# Mutating a minibinder against a Bacteroidota GNAT acetyltransferase domain

The surface this binder covered was mostly one helix of the target, a GNAT acetyltransferase domain-containing protein from Bacteroidota. That helix offered aromatic and aliphatic side chains, flanked by the acidic N-terminal stretch and the C-terminal tail. All structures here were computed, and every binding verdict came from judging those modelled interfaces, with nothing measured.

Target: MDLSDFTFSSMNEDDDLSDFDCDDEEMNEFFKEDSKKFQSEKITNTYLFKEGNRIVAFFSISNDCLNDLGYENNIWNKLHRKIKLPNEKRIRQYPAVKITRLGIDKEYQGKGLSHQLLDFIKGWTFIQHKPACRLLILDAYNHPKQTEMYQKNDFTFLLNSDENDKHRFMYFDLMRLE

Starting binder, 78 residues: MSFSSSSSSSQYLRVILRFLVAAAISGDKKRARDILKKQNLDKSDYEELKRLAEEAKERHGGKVSLKVVLEVIKAFLS

Predicted structure:
């Protein structure tokens, strides 16, 4: 199954979202009841992959940043060394795109689409020339299924301290695509 | 029947480019070729797609992924 077999578009106000079911109650609620309002209020943008009128998958993104507020210096310095900026200039803030939600309809799960979707988002963001974006970031639901999927797609945990939290922060450095 | 306008083709080709870059990120050159084979593109479409990929490479880098994309596109041009 290939993601390019589906029609890609921005979500429109008149799209019918009612039949989507990714087998996750919170994700279904966001998509069906909140996503259009968040888009009209400029909080997130949501994008769809369709087969005819059926919504196969969606992702939602927002502009964000990763800054050094609330982190110990050793954590921020470790991140800074991994990013390897030229001229040894210390950066206290990296521009980012946050993947706020990502869902695949249950009839299309287990078919390799999640990897293809993450590669699509990486390529989309990397080729984007405005505004600047260094990182993809997300708060992964803290279950092995989700965290292992993101790790296989080269997302990295920033912290050890969130190991037992409901969500864990992860990032991908877009310059790895260079 | 004639082809559609260049503005419609340009948006469509930009979406195709996004899928090609995604395939190149995964290292799947065969998938990139298969994506192109499924499209009903003529020579002018391939030339425009090449131009878009070259512009993206010049502006943004992507030396590995966009190099692969360009190799795949060029193989469809004679």
């Amino acid at each position: 199954m290939d993601l390019s077999d589906f029609t890609f578009s921005s979500m429109n106000e008149d799209d019918d979202l009612s039949d989507f079911d990714c087998d996750d109650e919170e994700m279904n609620e966001f998509f069906k009841e909140d996503s259009k309002k968040f888009q009209s209020e400029k909080i997130t943008n949501t994008y769809l992959f369709k087969e005819g009128n059926r919504i196969v998958a969606f992702f939602s993104i927002s502009n964000d940043c990763l800054n050094d507020l609330g982190y110990e210096n050793n954590i921020w310095n470790k991140l800074h060394r991994k990013i390897k900026l030229p001229n040894e200039k210390r950066i206290r803030q990296y521009p980012a795109v946050k993947i706020t939600r990502l869902g695949i309809d249950k009839e299309y799960q287990g078919k390799g689409l999640s990897h293809q979707l993450l590669d699509f988002i990486k390529g989309w963001t990397f080729i984007q020339h405005k505004p600047a974006c260094r990182l993809l970031i997300l708060d992964a639901y803290n279950h092995p299924k989700q965290t292992e999927m993101y790790q296989k797609n080269d997302f990295t945990f920033l912290l050890n301290s969130d190991e037992n939290d409901k969500h864990r922060f992860m990032y991908f450095d877009l310059m790895r695509l260079e | 029947m004639s082809f559609s306008s260049s503005s419609s083709s340009s948006q469509y080709l930009r979406v195709i480019l996004r899928f090609l870059v995604a395939a190149a990120i995964s290292g799947d050159k065969k998938r990139a070729r298969d994506i192109l084979k499924k499209q009903n593109l003529d020579k002018s479409d391939y030339e425009e797609l090449k131009r878009l990929a070259e512009e993206a490479k010049e502006r943004h880098g992507g030396k590995v992924s966009l190099k692969v994309v360009l190799e795949v596109i060029k193989a469809f041009l004679s």

Each mutant was built on the best design so far, the baseline, and compared with it. Mutated positions always refer to the binder.

## I to V at position 25

The predicted interaction between the target and the I to V mutant suffered badly. In the binder's first helix, I25 had rested against target D119, K122 and L177, but the mutant could not be placed reliably. Valine is just one carbon smaller, which suggested that this spot needed isoleucine's reach and shape.

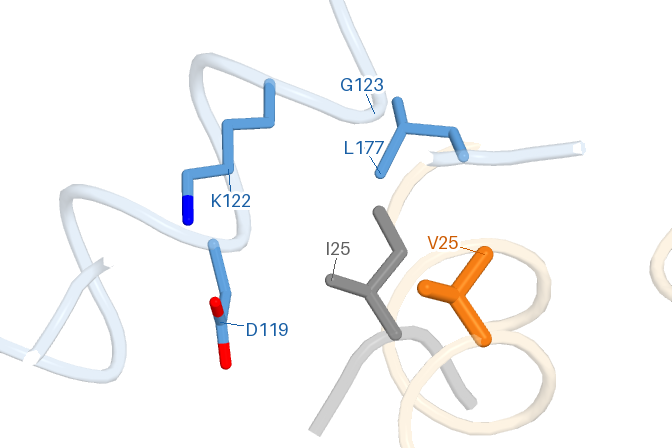
I to V at position 25 near target D119, K122 and L177, with the old side chain gray, the new one orange and target residues blue. Here and below, any dashes link polar atoms that lie close in one sampled model; the text follows the consensus of the predictions, so the two can differ.

## F to T at position 19, I to V at 35, A to Y at 56

Where these mutations were made, modelled affinity fell sharply, and no dependable binding arrangement emerged. Binder F19 had nestled among target L3, S4, F49 and F120, while binder I35 met target S4 and binder A56 met target I127. Shrinking two side chains and enlarging another could have left both gaps and crowding, but the effects were inseparable.

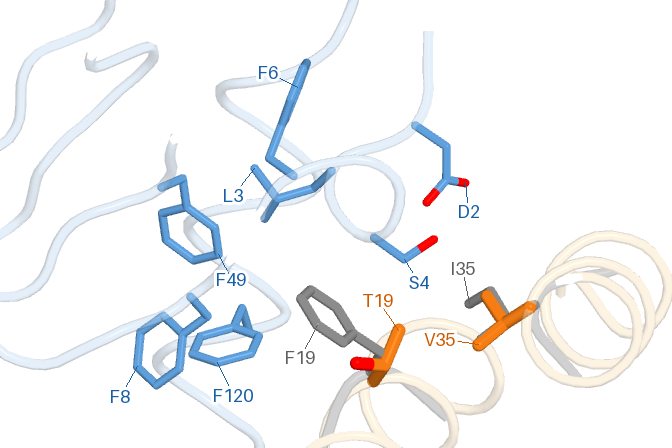
F to T at 19 and I to V at 35, overlaid on the baseline pose near target L3, S4, F49 and F120.

## I to L at position 25, K to E at 38, G to F at 61

Expected effect on affinity of this trio: strongly detrimental, with the binder's placement uncertain. Leucine changed the branching at position 25, and phenylalanine added bulk to a loop that had only grazed target F126 and E178. Binder K38 had formed a salt bridge with target D5, which glutamate would probably repel. Any of them might have been responsible.

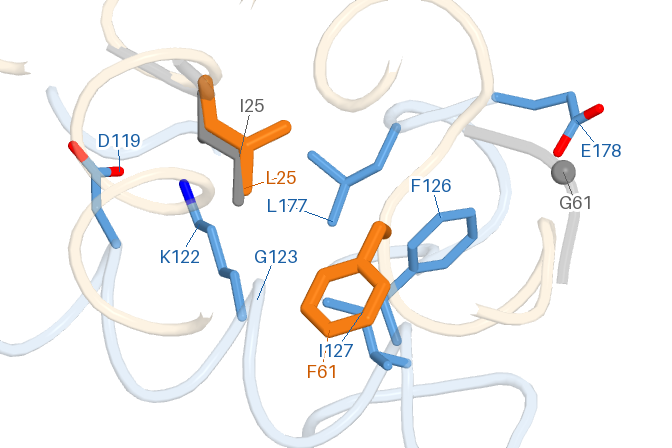
I to L at 25 and G to F at 61, overlaid on the baseline pose near target D119, K122, F126, L177 and E178.

## F to I at position 19

The modelled interaction suffered heavily with F to I alone. The contacts with target L3, S4, F49 and F120 gave way to an unresolved binding mode. Since isoleucine is also hydrophobic, the pocket seemed to need more than greasiness, probably a broad, flat ring beside its own aromatics.

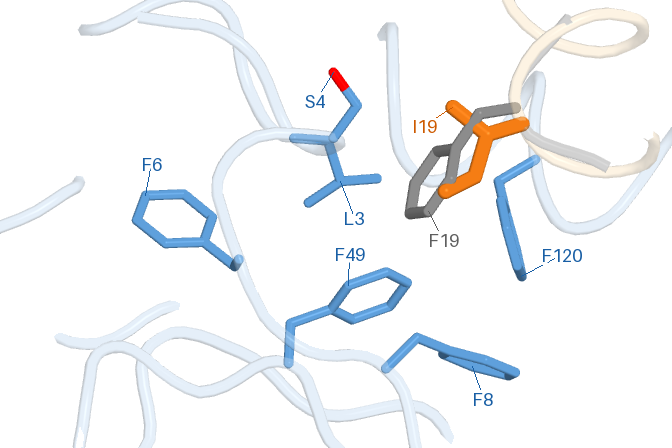
F to I at 19, overlaid on the baseline pose near target L3, S4, F49 and F120.

## V to Y at position 21, I to Y at 25, K to N at 38

With these substitutions, predicted affinity dropped steeply and no trustworthy complex formed. Binder V21 had touched target I127, and I25 had lain against target D119, K122 and L177. Tyrosines may have overfilled these sites, while neutral asparagine could not keep the salt bridge to target D5. The blame could not be divided.

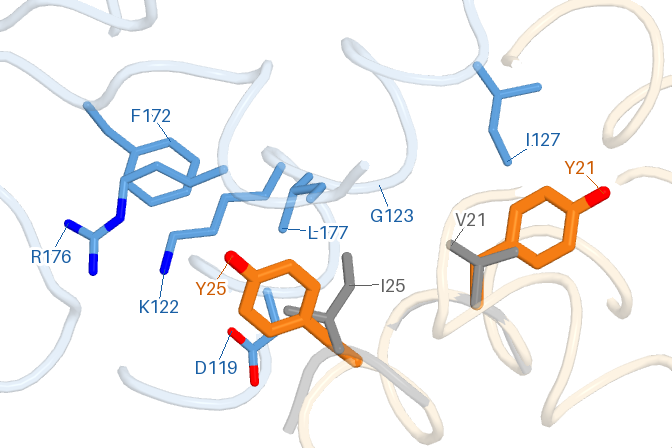
V to Y at 21 and I to Y at 25, overlaid on the baseline pose near target D119, K122, I127 and L177.

## F to L at position 19, V to A at 21, R to P at 31

Computed effect on affinity: severely detrimental, again without a credible placement. The ring at 19 was gone, and alanine offered less surface to target I127. Binder R31 had made a salt bridge to target D2 and a hydrogen bond to target Q116. Proline can make neither and tends to disrupt helices, so there were several plausible causes.

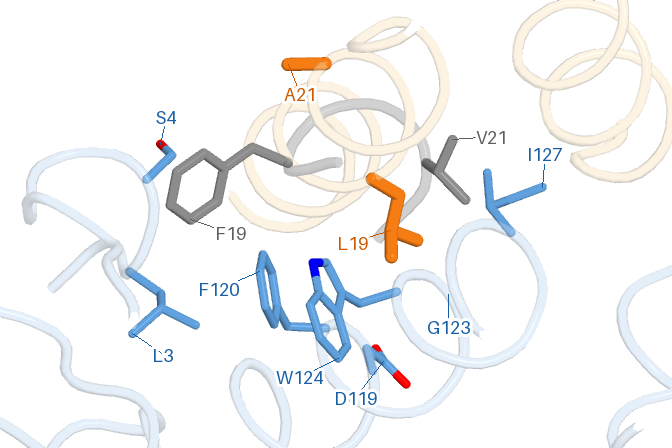
F to L at 19 and V to A at 21, near target L3, F120 and I127.

## K to N at position 63

The predicted interaction with the K to N mutant was essentially unaffected. K63, in the binder's fourth helix, had only brushed target E178. Asparagine touched target F126 and hydrogen-bonded to the backbone of target L177. Binder H60 also reached F126, but binder G62 lost its backbone hydrogen bond to E178. The trade looked even, and the starting design remained the baseline.

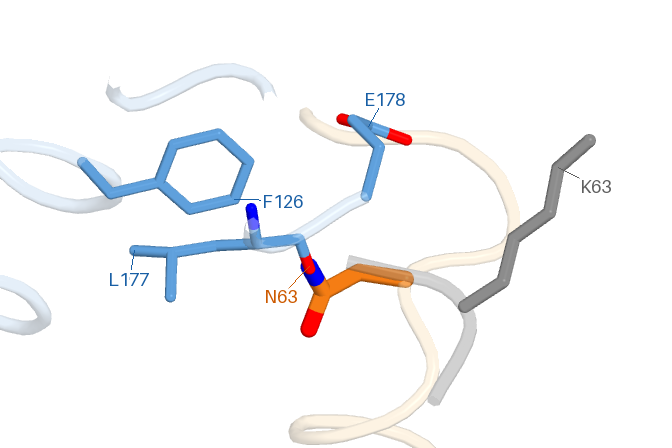
K to N at 63, beside target F126, L177 and E178.

## H to K at position 60

Where H became K, modelled affinity climbed. At the end of the binder's third helix, histidine had touched target I127 and hydrogen-bonded to its backbone. Lysine kept the packing but bonded to the backbone of target H129 instead, a reach that its long, flexible chain plausibly allowed. Binder R18 also gained a hydrogen bond to target Q128, and binder K63 a backbone-to-backbone one with target E178. This mutant became the baseline.

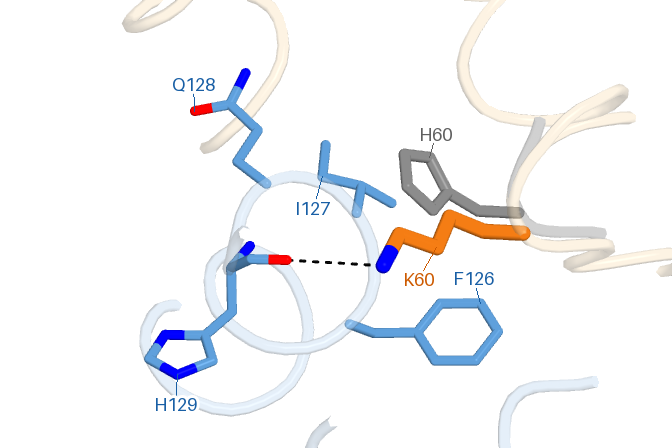
H to K at 60, beside target I127, Q128 and H129.

## K to N at position 63, with K60 present

Expected effect on affinity of K to N in this background: detrimental. Asparagine again met target F126 and the L177 backbone, but it now replaced a lysine that lay against target E178 and shared a backbone hydrogen bond with it. The binder's G62 bond to E178 and R18 bond to target Q128 also disappeared. New contacts from binder K60 and L66 apparently did not compensate. The same mutation seemed costlier once there was more to lose, and K63 stayed.

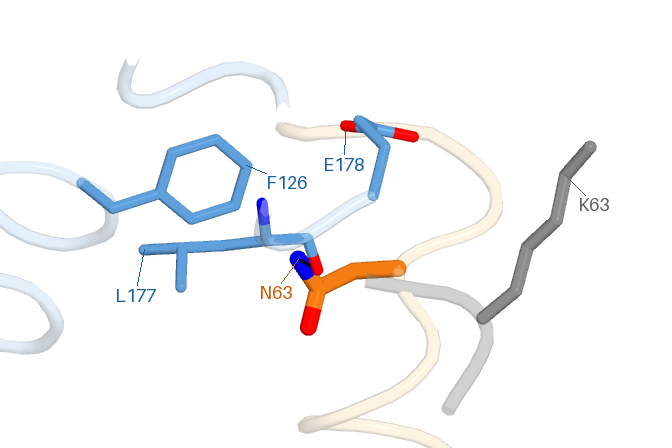
K to N at 63 in the K60 background, beside target F126, L177 and E178.

## R to S at position 18, F to Y at 19, A to K at 22

The computed interaction with this mutant suffered greatly, leaving its position on the target in doubt. Serine was probably too short to cover target F120, W124 and Q128 as R18 had. Tyrosine brought a hydroxyl to the largely nonpolar F19 pocket, and lysine put a long chain where A22 had sat against target D119 and F120. No single culprit could be identified.

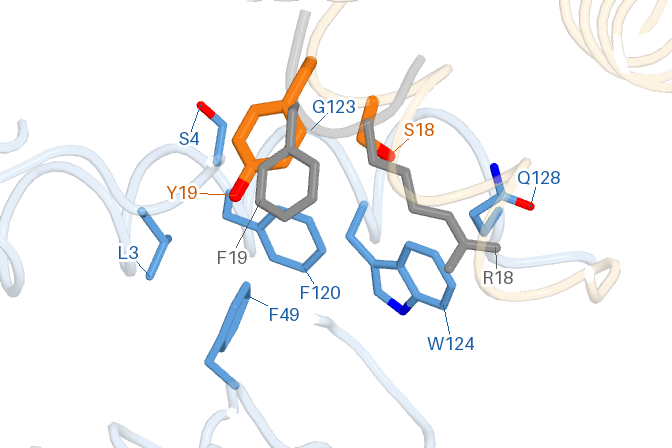
R to S at 18 and F to Y at 19, near target F49, F120, W124 and Q128.

## R to E at position 18

Where R became E, predicted affinity rose. Like arginine, glutamate lay against target F120 and W124 and hydrogen-bonded to target Q128. It added contact with target I127 and a modelled hydrogen bond to the W124 backbone. Nearby, binder V21 shifted from target G123 to I127, which binder L17 and A56 no longer touched. The shorter side chain may have seated better against the target helix, though the contacts gave no clear role to the reversed charge. E18 joined the baseline.

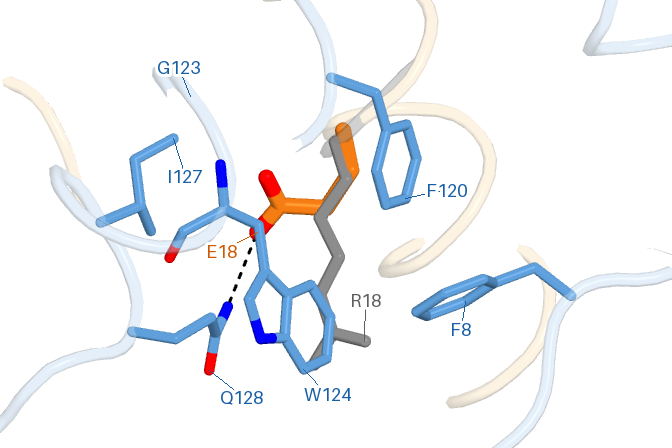
R to E at 18, beside target F120, W124, I127 and Q128.

## N to G at position 40, S to L at 65, L to F at 66

Modelled effect on affinity of these mutations: beneficial. Loop position 40 had no consistent target contact before or after, and position 65 only skimmed target L177 either way. In the fourth helix, F66 reached target I127, which L66 had not steadily done. That extra hydrophobic cover was a plausible explanation, but no mutant isolated it. All three were carried forward.

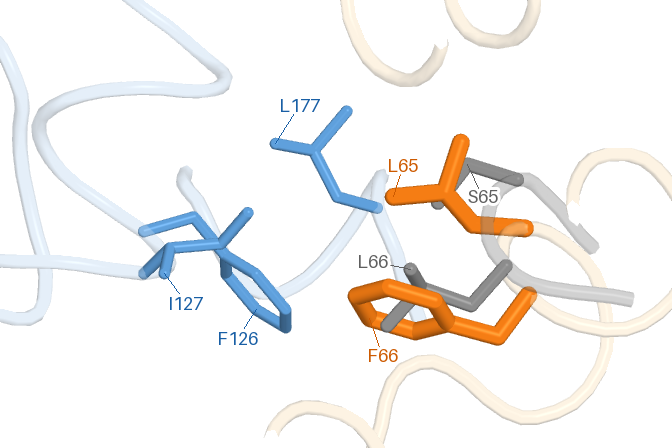
S to L at 65 and L to F at 66, near target F126, I127 and L177.

## A to R at position 22

The predicted interaction with the A to R mutant suffered. Arginine kept alanine's contacts with target D119 and F120, reached target Q116 and formed a salt bridge with target D2, while binder S26 bonded to D119. However, binder R31 lost its hold on Q116, and binder E18 lost its bond to the target W124 backbone. The larger residue appeared to disturb its neighbors, so alanine stayed.

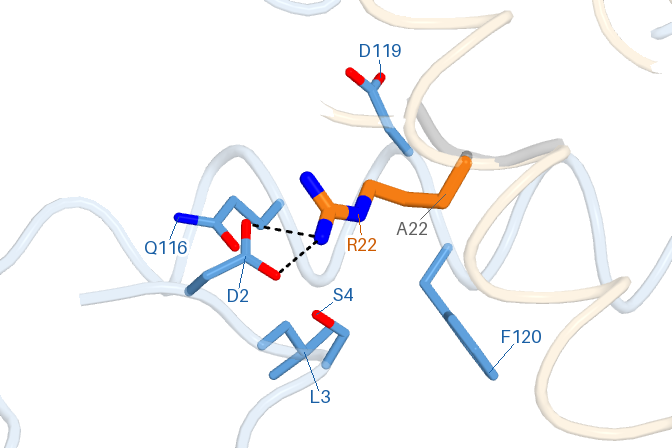
A to R at 22, near target D2, Q116, D119 and F120.

## V to T at position 15

Where V became T, computed affinity was roughly preserved. Both side chains, early in the first helix, touched target F8. Their similar branched shapes probably mattered more here than polarity. The baseline kept valine.

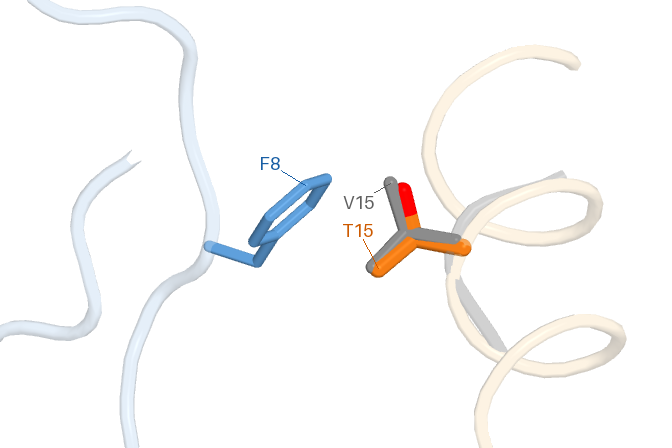
V to T at 15, beside target F8.

## A to H at position 22

Expected effect on affinity, A to H: detrimental. Histidine added target Q116 to alanine's contacts, and binder F19 reached target F8. As with arginine, though, binder E18 lost its bond to the target W124 backbone. This suggested that bulk at 22 kept the helix from seating closely, and the mutation was dropped.

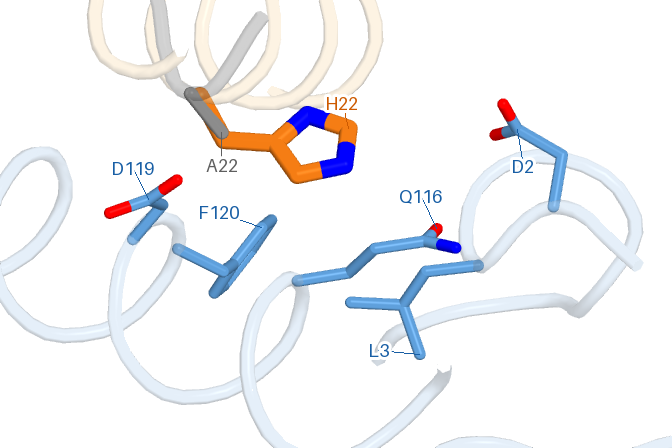
A to H at 22, near target Q116, D119 and F120.

## The resulting design

The best design combined H to K at 60, R to E at 18, N to G at 40, S to L at 65 and L to F at 66. Its interface was confidently modelled, and its predicted binding was far better than the starting design's.

Final binder: MSFSSSSSSSQYLRVILEFLVAAAISGDKKRARDILKKQGLDKSDYEELKRLAEEAKERKGGKVLFKVVLEVIKAFLS

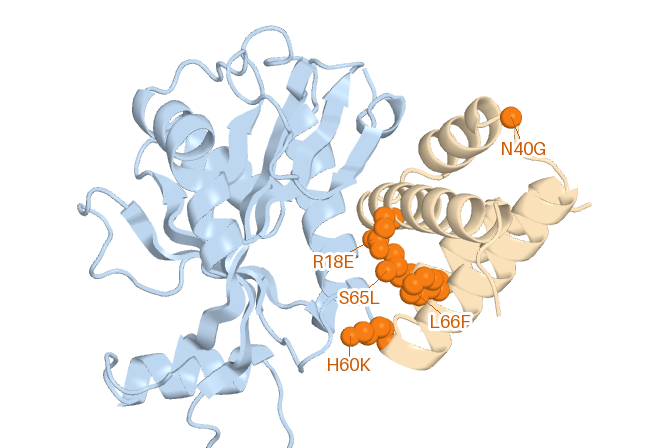
The whole final complex, with the target pale blue, the binder pale orange and side chains that differ from the start as orange spheres.

## What this target wanted from a binder

The predictions favored a closely fitted first helix: phenylalanine at 19 among target L3, F49 and F120, isoleucine at 25 against target D119, K122 and L177, and a small alanine at 22. Glutamate was preferred over arginine at 18, beside target W124 and Q128, while 15 accepted valine or threonine.

Around that core, the models favored lysine at 60 reaching the target H129 backbone, with lysine retained at 63. Binder V21 and F66 covered target I127, and binder R31 and K38 paired with target D2 and D5, although those four binder positions were never changed alone.

The changes to avoid, by these predictions, were smaller side chains at 19 or 25 and bulky ones at 22, even when the bulk brought a new salt bridge.